# Sequence changes in a minibinder against an Arm DNA-binding domain

The target was an Arm DNA-binding domain-containing protein from Pseudomonadota.

Target sequence: MALSDTAVRQAKSTGKSYILGDTCGQSLAVSADGGKSWHFRYNWNNAQKRLSLGTYPEISLKEARNRRDEARELVACGTNPRKHRNQEQHLTLLAENIPS

Starting binder sequence: QLNELLEFLDRSDEDFPKQWAAAELLEDVLDEVEEEIEEKGASPEIKKEAKKRNKAINSMYDVPEGSSDKYRSIKKKFKKLIKKLLQ

Structure prediction before any mutation:
């Protein structure tokens, strides 16, 4: 069932992390300390993968859905959205910290 | 290269403060390992171990935030897998 803006805003910490499902593989993860993170689940090479779409409230429900749809298009085109997003950041951080 | 991944894991903190951030780090490592398996081939045992590591990482998203014991255990098993690939 799709999330509403009200449900996202009113989700609160219970001292235990939990997940609220949206549609098309997206969910809101509520951590034990009250943090709210957007996650996207997808299948890649017969394995379930997950990708963070950002945090609430910095990333609204609408923007999280836009990012989900972009990631879904990458999957449909045969591109791993995690690798696509991480290549620039991954190369920069690893080049500084890993010998060639 | 597998040696670079092993050194990267050795440099990472043993205690990661946020379990989901640690899970995402381990997913990056797994993606690199899976690419090496595809390029070089690997025994069925090694391929099965890689799938077990993926399931272990996914379970990190489903458990409450806690100590880093789960991250440390999974990281140790990743190091063993990488070492087997280097043999």
């Amino acid at each position: 069932m799709a999330l509403s803006d009200t449900a996202v805003r009113q989700a609160k910490s219970t001292g235990k992390s939990y997940i609220l499902g949206d549609t098309c593989g997206q969910s809101l993860a509520v951590s034990a300390d009250g943090g709210k993170s957007w996650h996207f689940r997808y299948n890649w090479n017969n394995a379930q993968k997950r990708l963070s779409l950002g945090t609430y409230p910095e990333i609204s429900l609408k923007e999280a859905r836009n990012r989900r749809d972009e990631a879904r298009e990458l999957v449909a085109c045969g591109t791993n959205p995690r690798k696509h997003r991480n290549q620039e950041q991954h190369l920069t951080l690893l080049a500084e910290n890993i010998p060639s | 290269q597998l040696n670079e991944l092993l050194e990267f894991l050795d440099r990472s903190d043993e205690d990661f403060p946020k379990q989901w951030a640690a899970a995402e780090l381990l997913e990056d490592v797994l993606d690199e390992v899976e690419e090496e398996i595809e390029e070089k081939g690997a025994s069925p045992e090694i391929k099965k171990e890689a799938k077990k590591r993926n399931k272990a990482i996914n379970s990190m998203y489903d458990v409450p935030e806690g100590s880093s014991d789960k991250y440390r255990s999974i990281k140790k098993k990743f190091k063993k897998l990488i070492k087997k690939l280097l043999q």

All structures and outcomes here were computed rather than measured, with the effect of each change inferred from a model's assessment of the predicted interface.

1. The model said D31E + Y61F + E65Q left binding about where it was. These changes lengthened an acid in the binder's second helix, removed a hydroxyl in its third and neutralized an acid in the following loop. Neither this variant nor the starting design was placed on the target with confidence, and the start remained the running best.

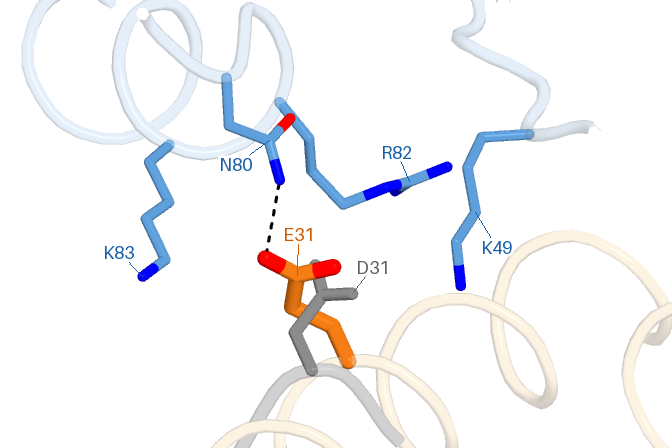
Binder change D31E with target Lys49, Asn80, Arg82 and Lys83, showing the old side chain in gray, the new one in orange and target residues in blue. Throughout, dashed lines are the polar contacts of just the one model drawn; the text counts only contacts that most of the models share.

2. With F8Y, the binder's predicted hold on the target was neither tighter nor looser. Adding a hydroxyl to this ring in the first helix left the docking uncertain, and the change was not kept.

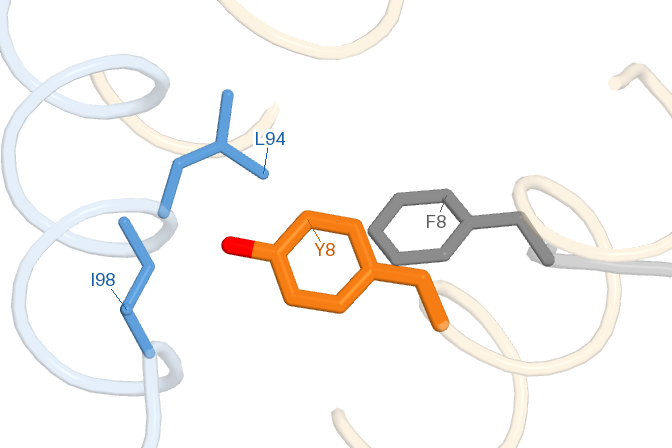
Binder change F8Y with target Leu94 and Ile98.

3. Variant E7A + D28K + P64I showed a loss in predicted affinity. It removed an acid from the first helix, reversed a charge in the second and replaced a loop proline. Without a reliable complex, I could not trace the loss to any one change.

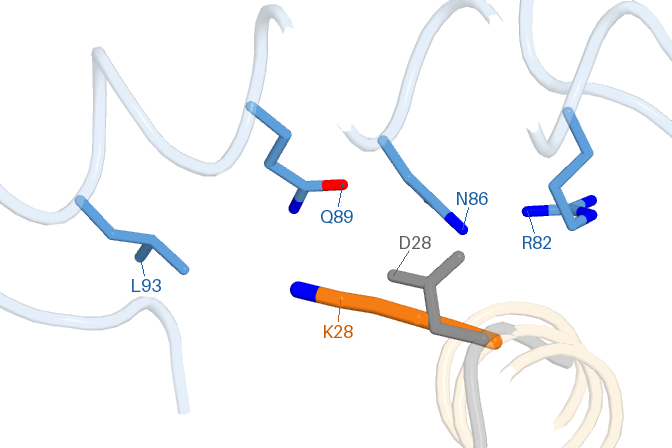
Binder change D28K with target Arg82, Asn86, Gln89 and Leu93.

4. For R11E + D31K + V63L, the modelled interface bound worse. Charges were reversed in the first and second helices and a hydrophobic loop residue grew larger, but there were no trustworthy contacts to explain the result.

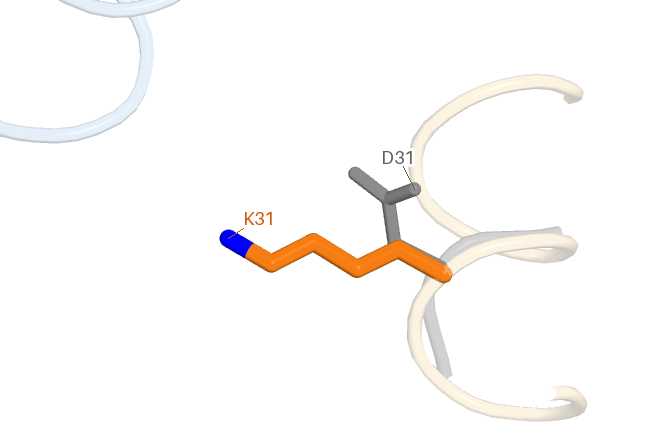
Binder change D31K, with the old binder laid onto the new pose and no target residue near enough to draw.

5. Introduced into the running best, E7N produced no net change in predicted binding. Trading this first-helix acid for a shorter, neutral amide left the binder's placement unresolved.

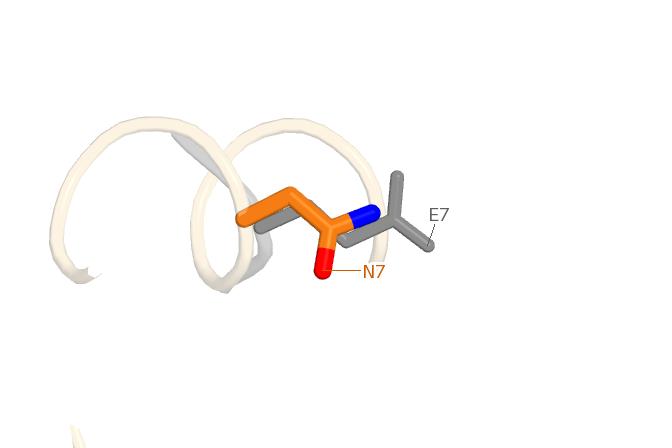
Binder change E7N, with the old binder superposed on the new pose and no target residue within drawing range.

6. The predicted effect of R11I + E27F + N58H on binding was a reduction. Charged residues in the first two helices became hydrophobic, and an amide in the third became an imidazole. The docking was again too uncertain to say which mattered.

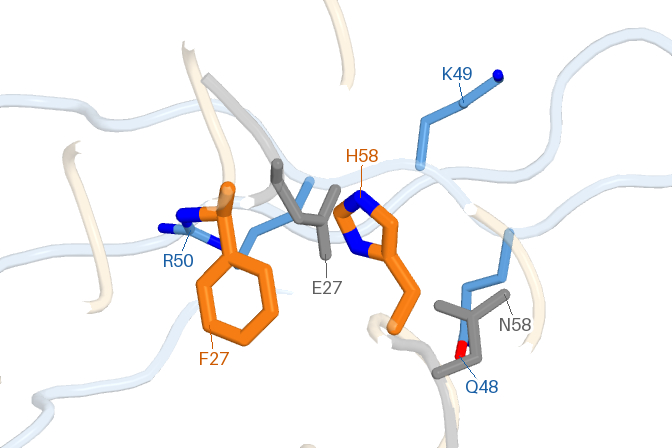
Binder changes E27F and N58H with target Gln48, Lys49 and Arg50, the old binder laid onto the new pose.

7. According to the model, D28N left the strength of the interface essentially unchanged. It took away a second-helix charge while preserving the side chain's size, and no definite binding mode emerged.

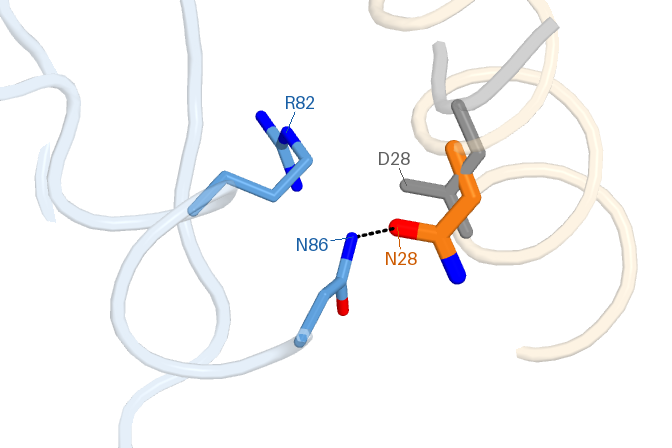
Binder change D28N with target Arg82 and Asn86.

8. The next change, E24M, neither tightened nor loosened the computed hold. A flexible hydrophobic side chain replaced another second-helix acid, still without a convincing complex. The starting sequence remained the running best.

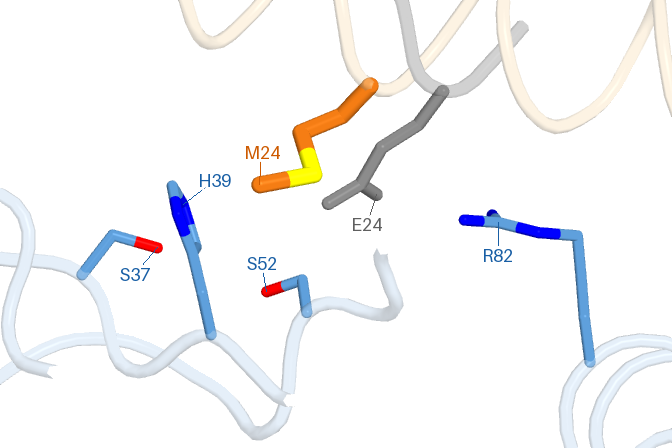
Binder change E24M with target Ser37, His39, Ser52 and Arg82.

9. Variant W20Q + N54V + P64L lost predicted affinity. It removed an indole from one loop and a proline from another, and put a β-branched residue in the third helix. Any of these could have affected the binder's own shape, but no dependable contacts pointed to a cause.

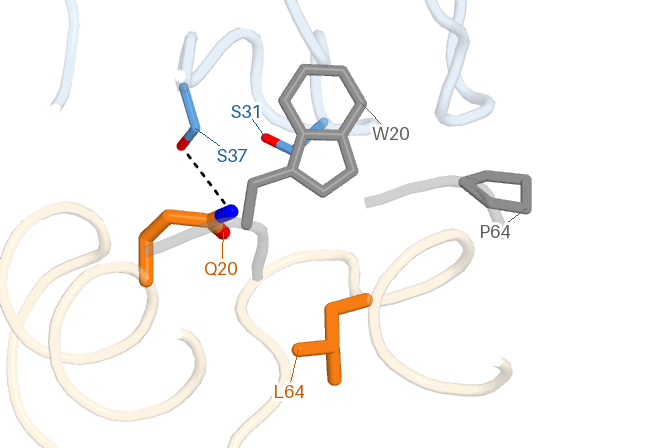
Binder changes W20Q and P64L with target Ser31 and Ser37, the old binder laid onto the new pose.

10. For V63N, the modelled interface bound better, and this variant became the running best. The binder now had a definite placement. Acids on its second helix met target Lys49, Arg82 and Arg85, while its Trp20 and Tyr61 lay against the target's strands. Asn63 itself, in the loop after the third helix, made no consistent contact with the target. I would infer an indirect effect, perhaps because asparagine permits backbone turns that valine disfavors.

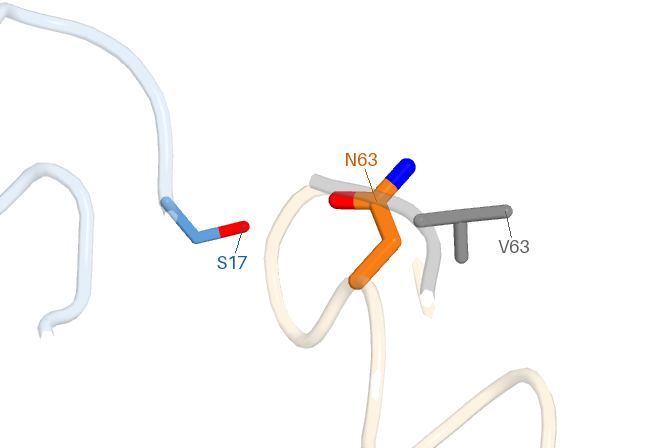
Binder change V63N with target Ser17.

11. Introduced into the running best, Y61I produced no net change in predicted binding. In the third helix, Tyr61 had rested against target His39 and Arg50, whereas isoleucine reached only Arg50. The binder shifted, and its Asp62 lost a salt bridge to target Arg50 while its Glu27 gained one. Binder Gln19 also picked up a hydrogen bond to target Ser17. These gains and losses may have cancelled out, and tyrosine was retained.

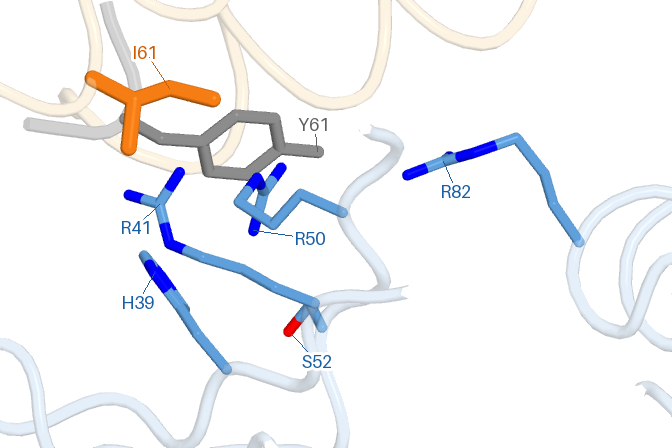
Binder change Y61I with target His39, Arg41, Arg50, Ser52 and Arg82.

12. Judged against the running best, the predicted effect of E24W was neutral. Binder Glu24 had formed salt bridges with target Arg82 and Arg85, and had both touched target Ser52 and hydrogen-bonded to its backbone. Tryptophan gave up the polar interactions and lay against target Leu51 and Ser52. Elsewhere, binder Gln19 and Trp20 gained packing against target Ser31 and Ile19, respectively, and binder Asn54 hydrogen-bonded to target Lys49. The new contacts plausibly made up for the lost charge pairing, but the change was not kept.

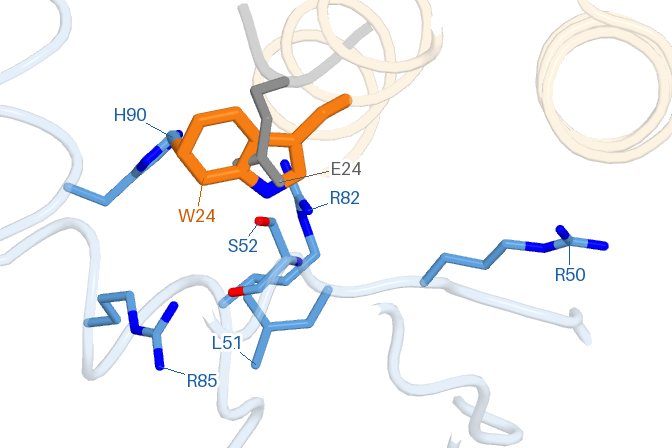
Binder change E24W with target Leu51, Ser52, Arg82 and Arg85 among the residues drawn.

13. The model said E24K weakened the interface. Lysine put a positive charge where glutamate had paired with target Arg82 and Arg85, and the binder could no longer be placed reliably. Since uncharged tryptophan had been tolerated in the same background, repulsion seemed a likelier cause than simple loss of the acid.

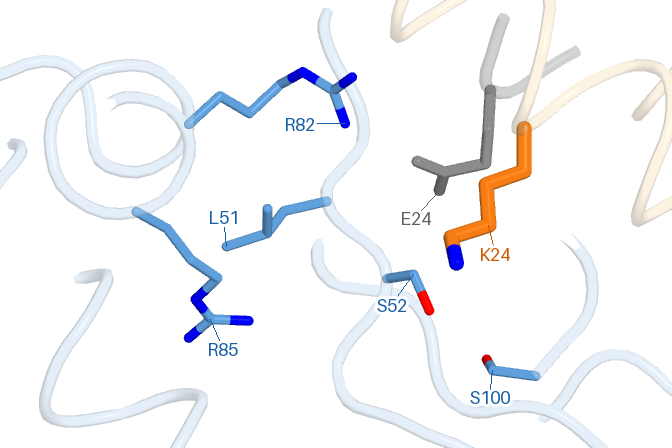
Binder change E24K with target Leu51, Ser52, Arg82, Arg85 and Ser100.

14. With E27R + D28M + E34K, the predicted hold became far looser. On the binder's second helix, Glu27 and Asp28 had formed salt bridges with target Arg82, Asp28 had hydrogen-bonded to target Asn86, and Glu34 had paired with target Lys49. The variant had no well-defined docking. Stripping acids from this face and adding positive charges probably spoiled its match to the basic target surface, although the individual contributions could not be separated.

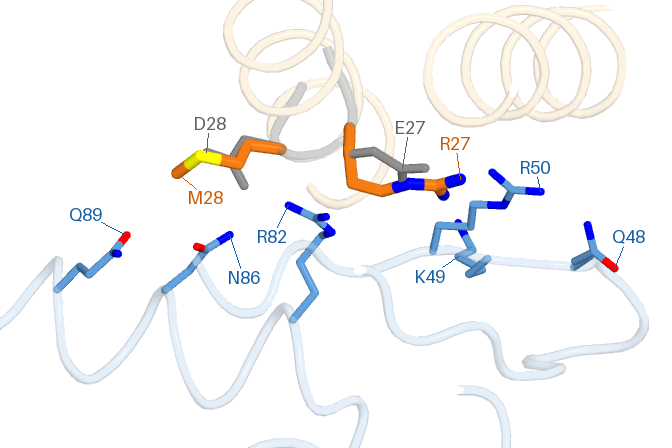
Binder changes D28M and E27R with target Lys49, Arg50, Arg82 and Asn86 among those drawn, the variant laid onto the earlier design's pose.

15. Variant F8Y + W20D + E65D showed a large gain in predicted affinity and became the running best. The binder's loop residue Trp20 had spread across target Ala29, Ser31, Ser37 and His39. The much smaller aspartate sat against target His39 and Ser52 and hydrogen-bonded to them, chemistry that seemed well suited to this polar strand surface. In the other loop, Asp65 kept the packing and hydrogen bond to target Ser17 and added a bond to its backbone, but lost Glu65's contacts with target Ala32. Neither ring at binder position 8 made a lasting contact. The binder also shifted, bringing its Asn54 onto target Lys49 and its Asn58 onto target Arg50. W20D was a tempting explanation, but no variant isolated it, and all three changes went forward together.

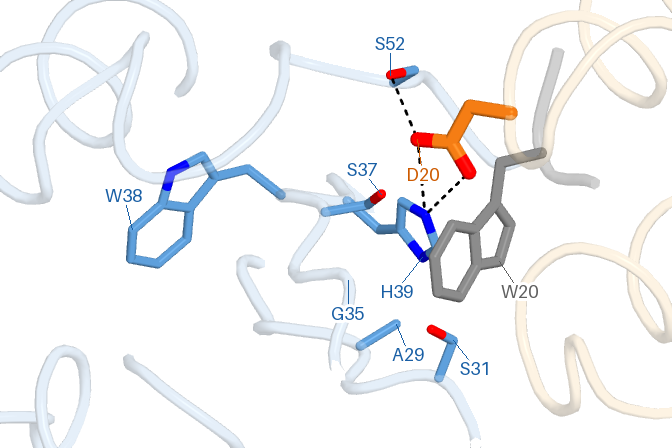
Binder change W20D with target Ala29, Ser31, Ser37, His39 and Ser52 among the residues drawn.

16. For Y61W, the modelled interface bound worse. Binder Tyr61 had lain against target His39 and Arg50, with a hydrogen bond from its own backbone to His39. Tryptophan kept the packing and extended to target Leu51, but lost that bond. Binder Asn54 also let go of target Lys49, and binder Asn58 traded packing against target Arg50 for Gln48. New contacts from binder Glu24 to target Arg82 and from binder Glu27 to the backbone of target Arg50 evidently did not compensate. The larger ring may have disturbed the seating of the third helix.

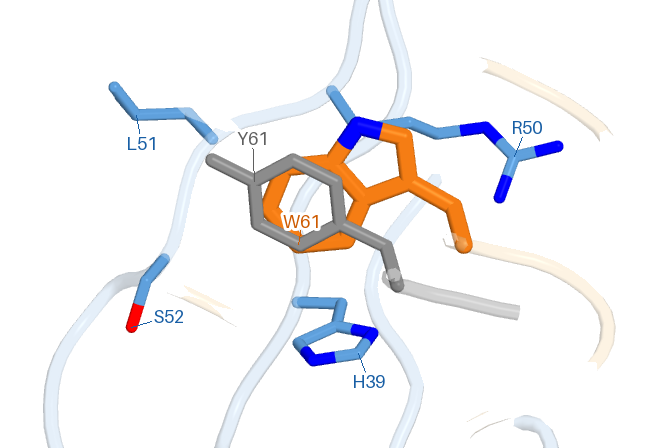
Binder change Y61W with target His39, Arg50, Leu51 and Ser52.

17. Introduced into the running best, E27S produced a gain in predicted binding and was carried forward. By this stage binder Glu27 touched target Arg82 without forming a salt bridge, and serine preserved that contact. Binder Gln19 gained a hydrogen bond to the backbone of target Ala29 and packing against target Ser37. Binder Asp31 hydrogen-bonded to target Asn80, while binder Asn54 lost its bond to target Lys49. Trimming a long acid with no charge partner on the target may have let other parts of the interface settle closer.

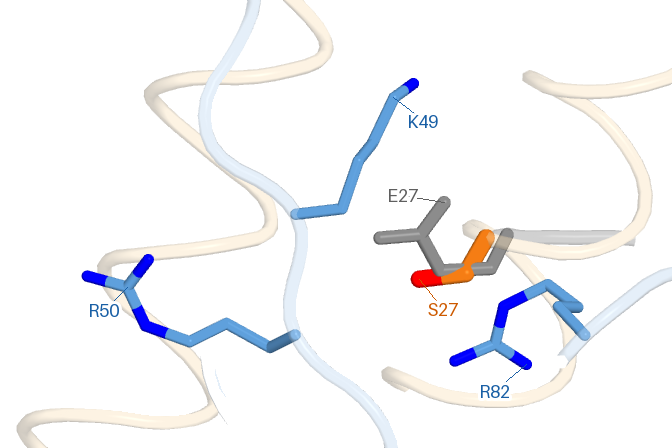
Binder change E27S with target Lys49, Arg50 and Arg82.

18. The predicted effect of Y61W, judged against the new running best, was a reduction in binding. Here binder Tyr61 had hydrogen-bonded to target Arg82 as well as resting against His39 and Arg50. Tryptophan added packing against target Leu51 and Ser52 but lost the hydrogen bond. Binder Gln19 lost its contacts with target Ala29 and Ser37, and binder Asp20 its packing against target His39. Binder Arg11, Asp31 and Asp65 gained contacts with target Asn97, Arg82 and Ala32, respectively. As before, the indole seemed to gain local packing at the expense of the surrounding fit.

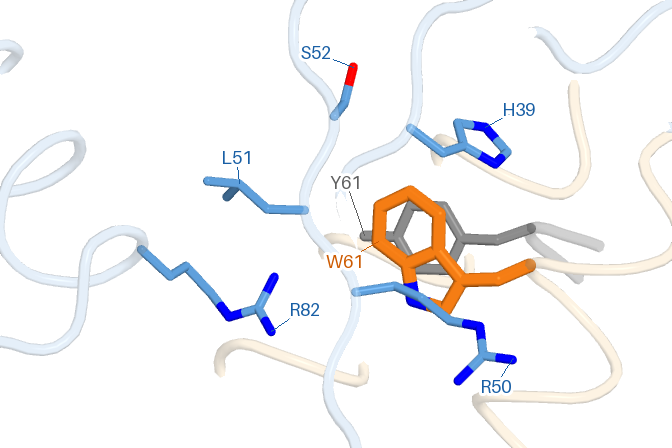
Binder change Y61W with target His39, Arg50, Leu51, Ser52 and Arg82.

The best design overall was variant 17, which carried F8Y + W20D + E27S + V63N + E65D. Its predicted binding was far better than that of the start, and its interface was modelled with confidence.

Final binder sequence: QLNELLEYLDRSDEDFPKQDAAAELLSDVLDEVEEEIEEKGASPEIKKEAKKRNKAINSMYDNPDGSSDKYRSIKKKFKKLIKKLLQ

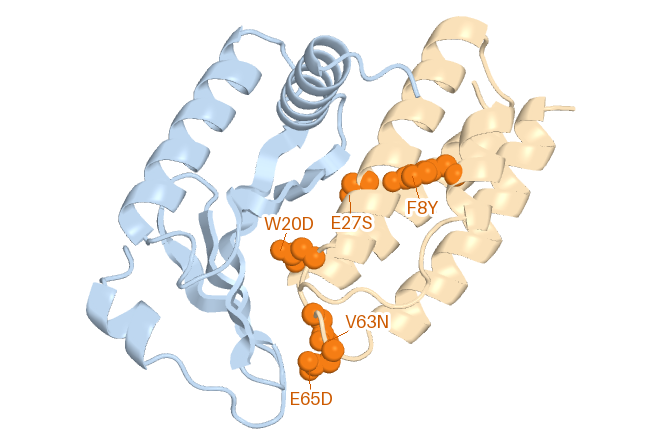
The whole final complex, with the target in pale blue, the binder in pale orange and side chains that differ from the start as orange spheres.

Against this target, the predictions favored an acidic helix facing the basic residues. Binder Glu24 paired with target Arg82 and Arg85, binder Asp28 with target Arg82, binder Asp31 and Glu34 with target Lys49, and binder Glu32 and Glu35 with target Lys83. Not every position needed an acid: serine did better at 27, and tryptophan was tolerated at 24.

In the loops, the predictions favored polar side chains able to hydrogen-bond. Binder Gln19 and Asp20 met the target's strands, while binder Asn63, Pro64 and Asp65 gathered at target Ser17, to which Asn63 was hydrogen-bonded in the final complex. Of the loop changes, only V63N was shown to help on its own. On the binder's third helix, Asn54 and Asn58 bonded to the backbone of target Gln48, Asp62 paired with target Arg50, and position 61 suited a moderately sized packing residue, either tyrosine or, in an earlier background, isoleucine. The predictions argued against tryptophan at 61, lysine at 24, and replacing several second-helix acids at once with basic and hydrophobic residues.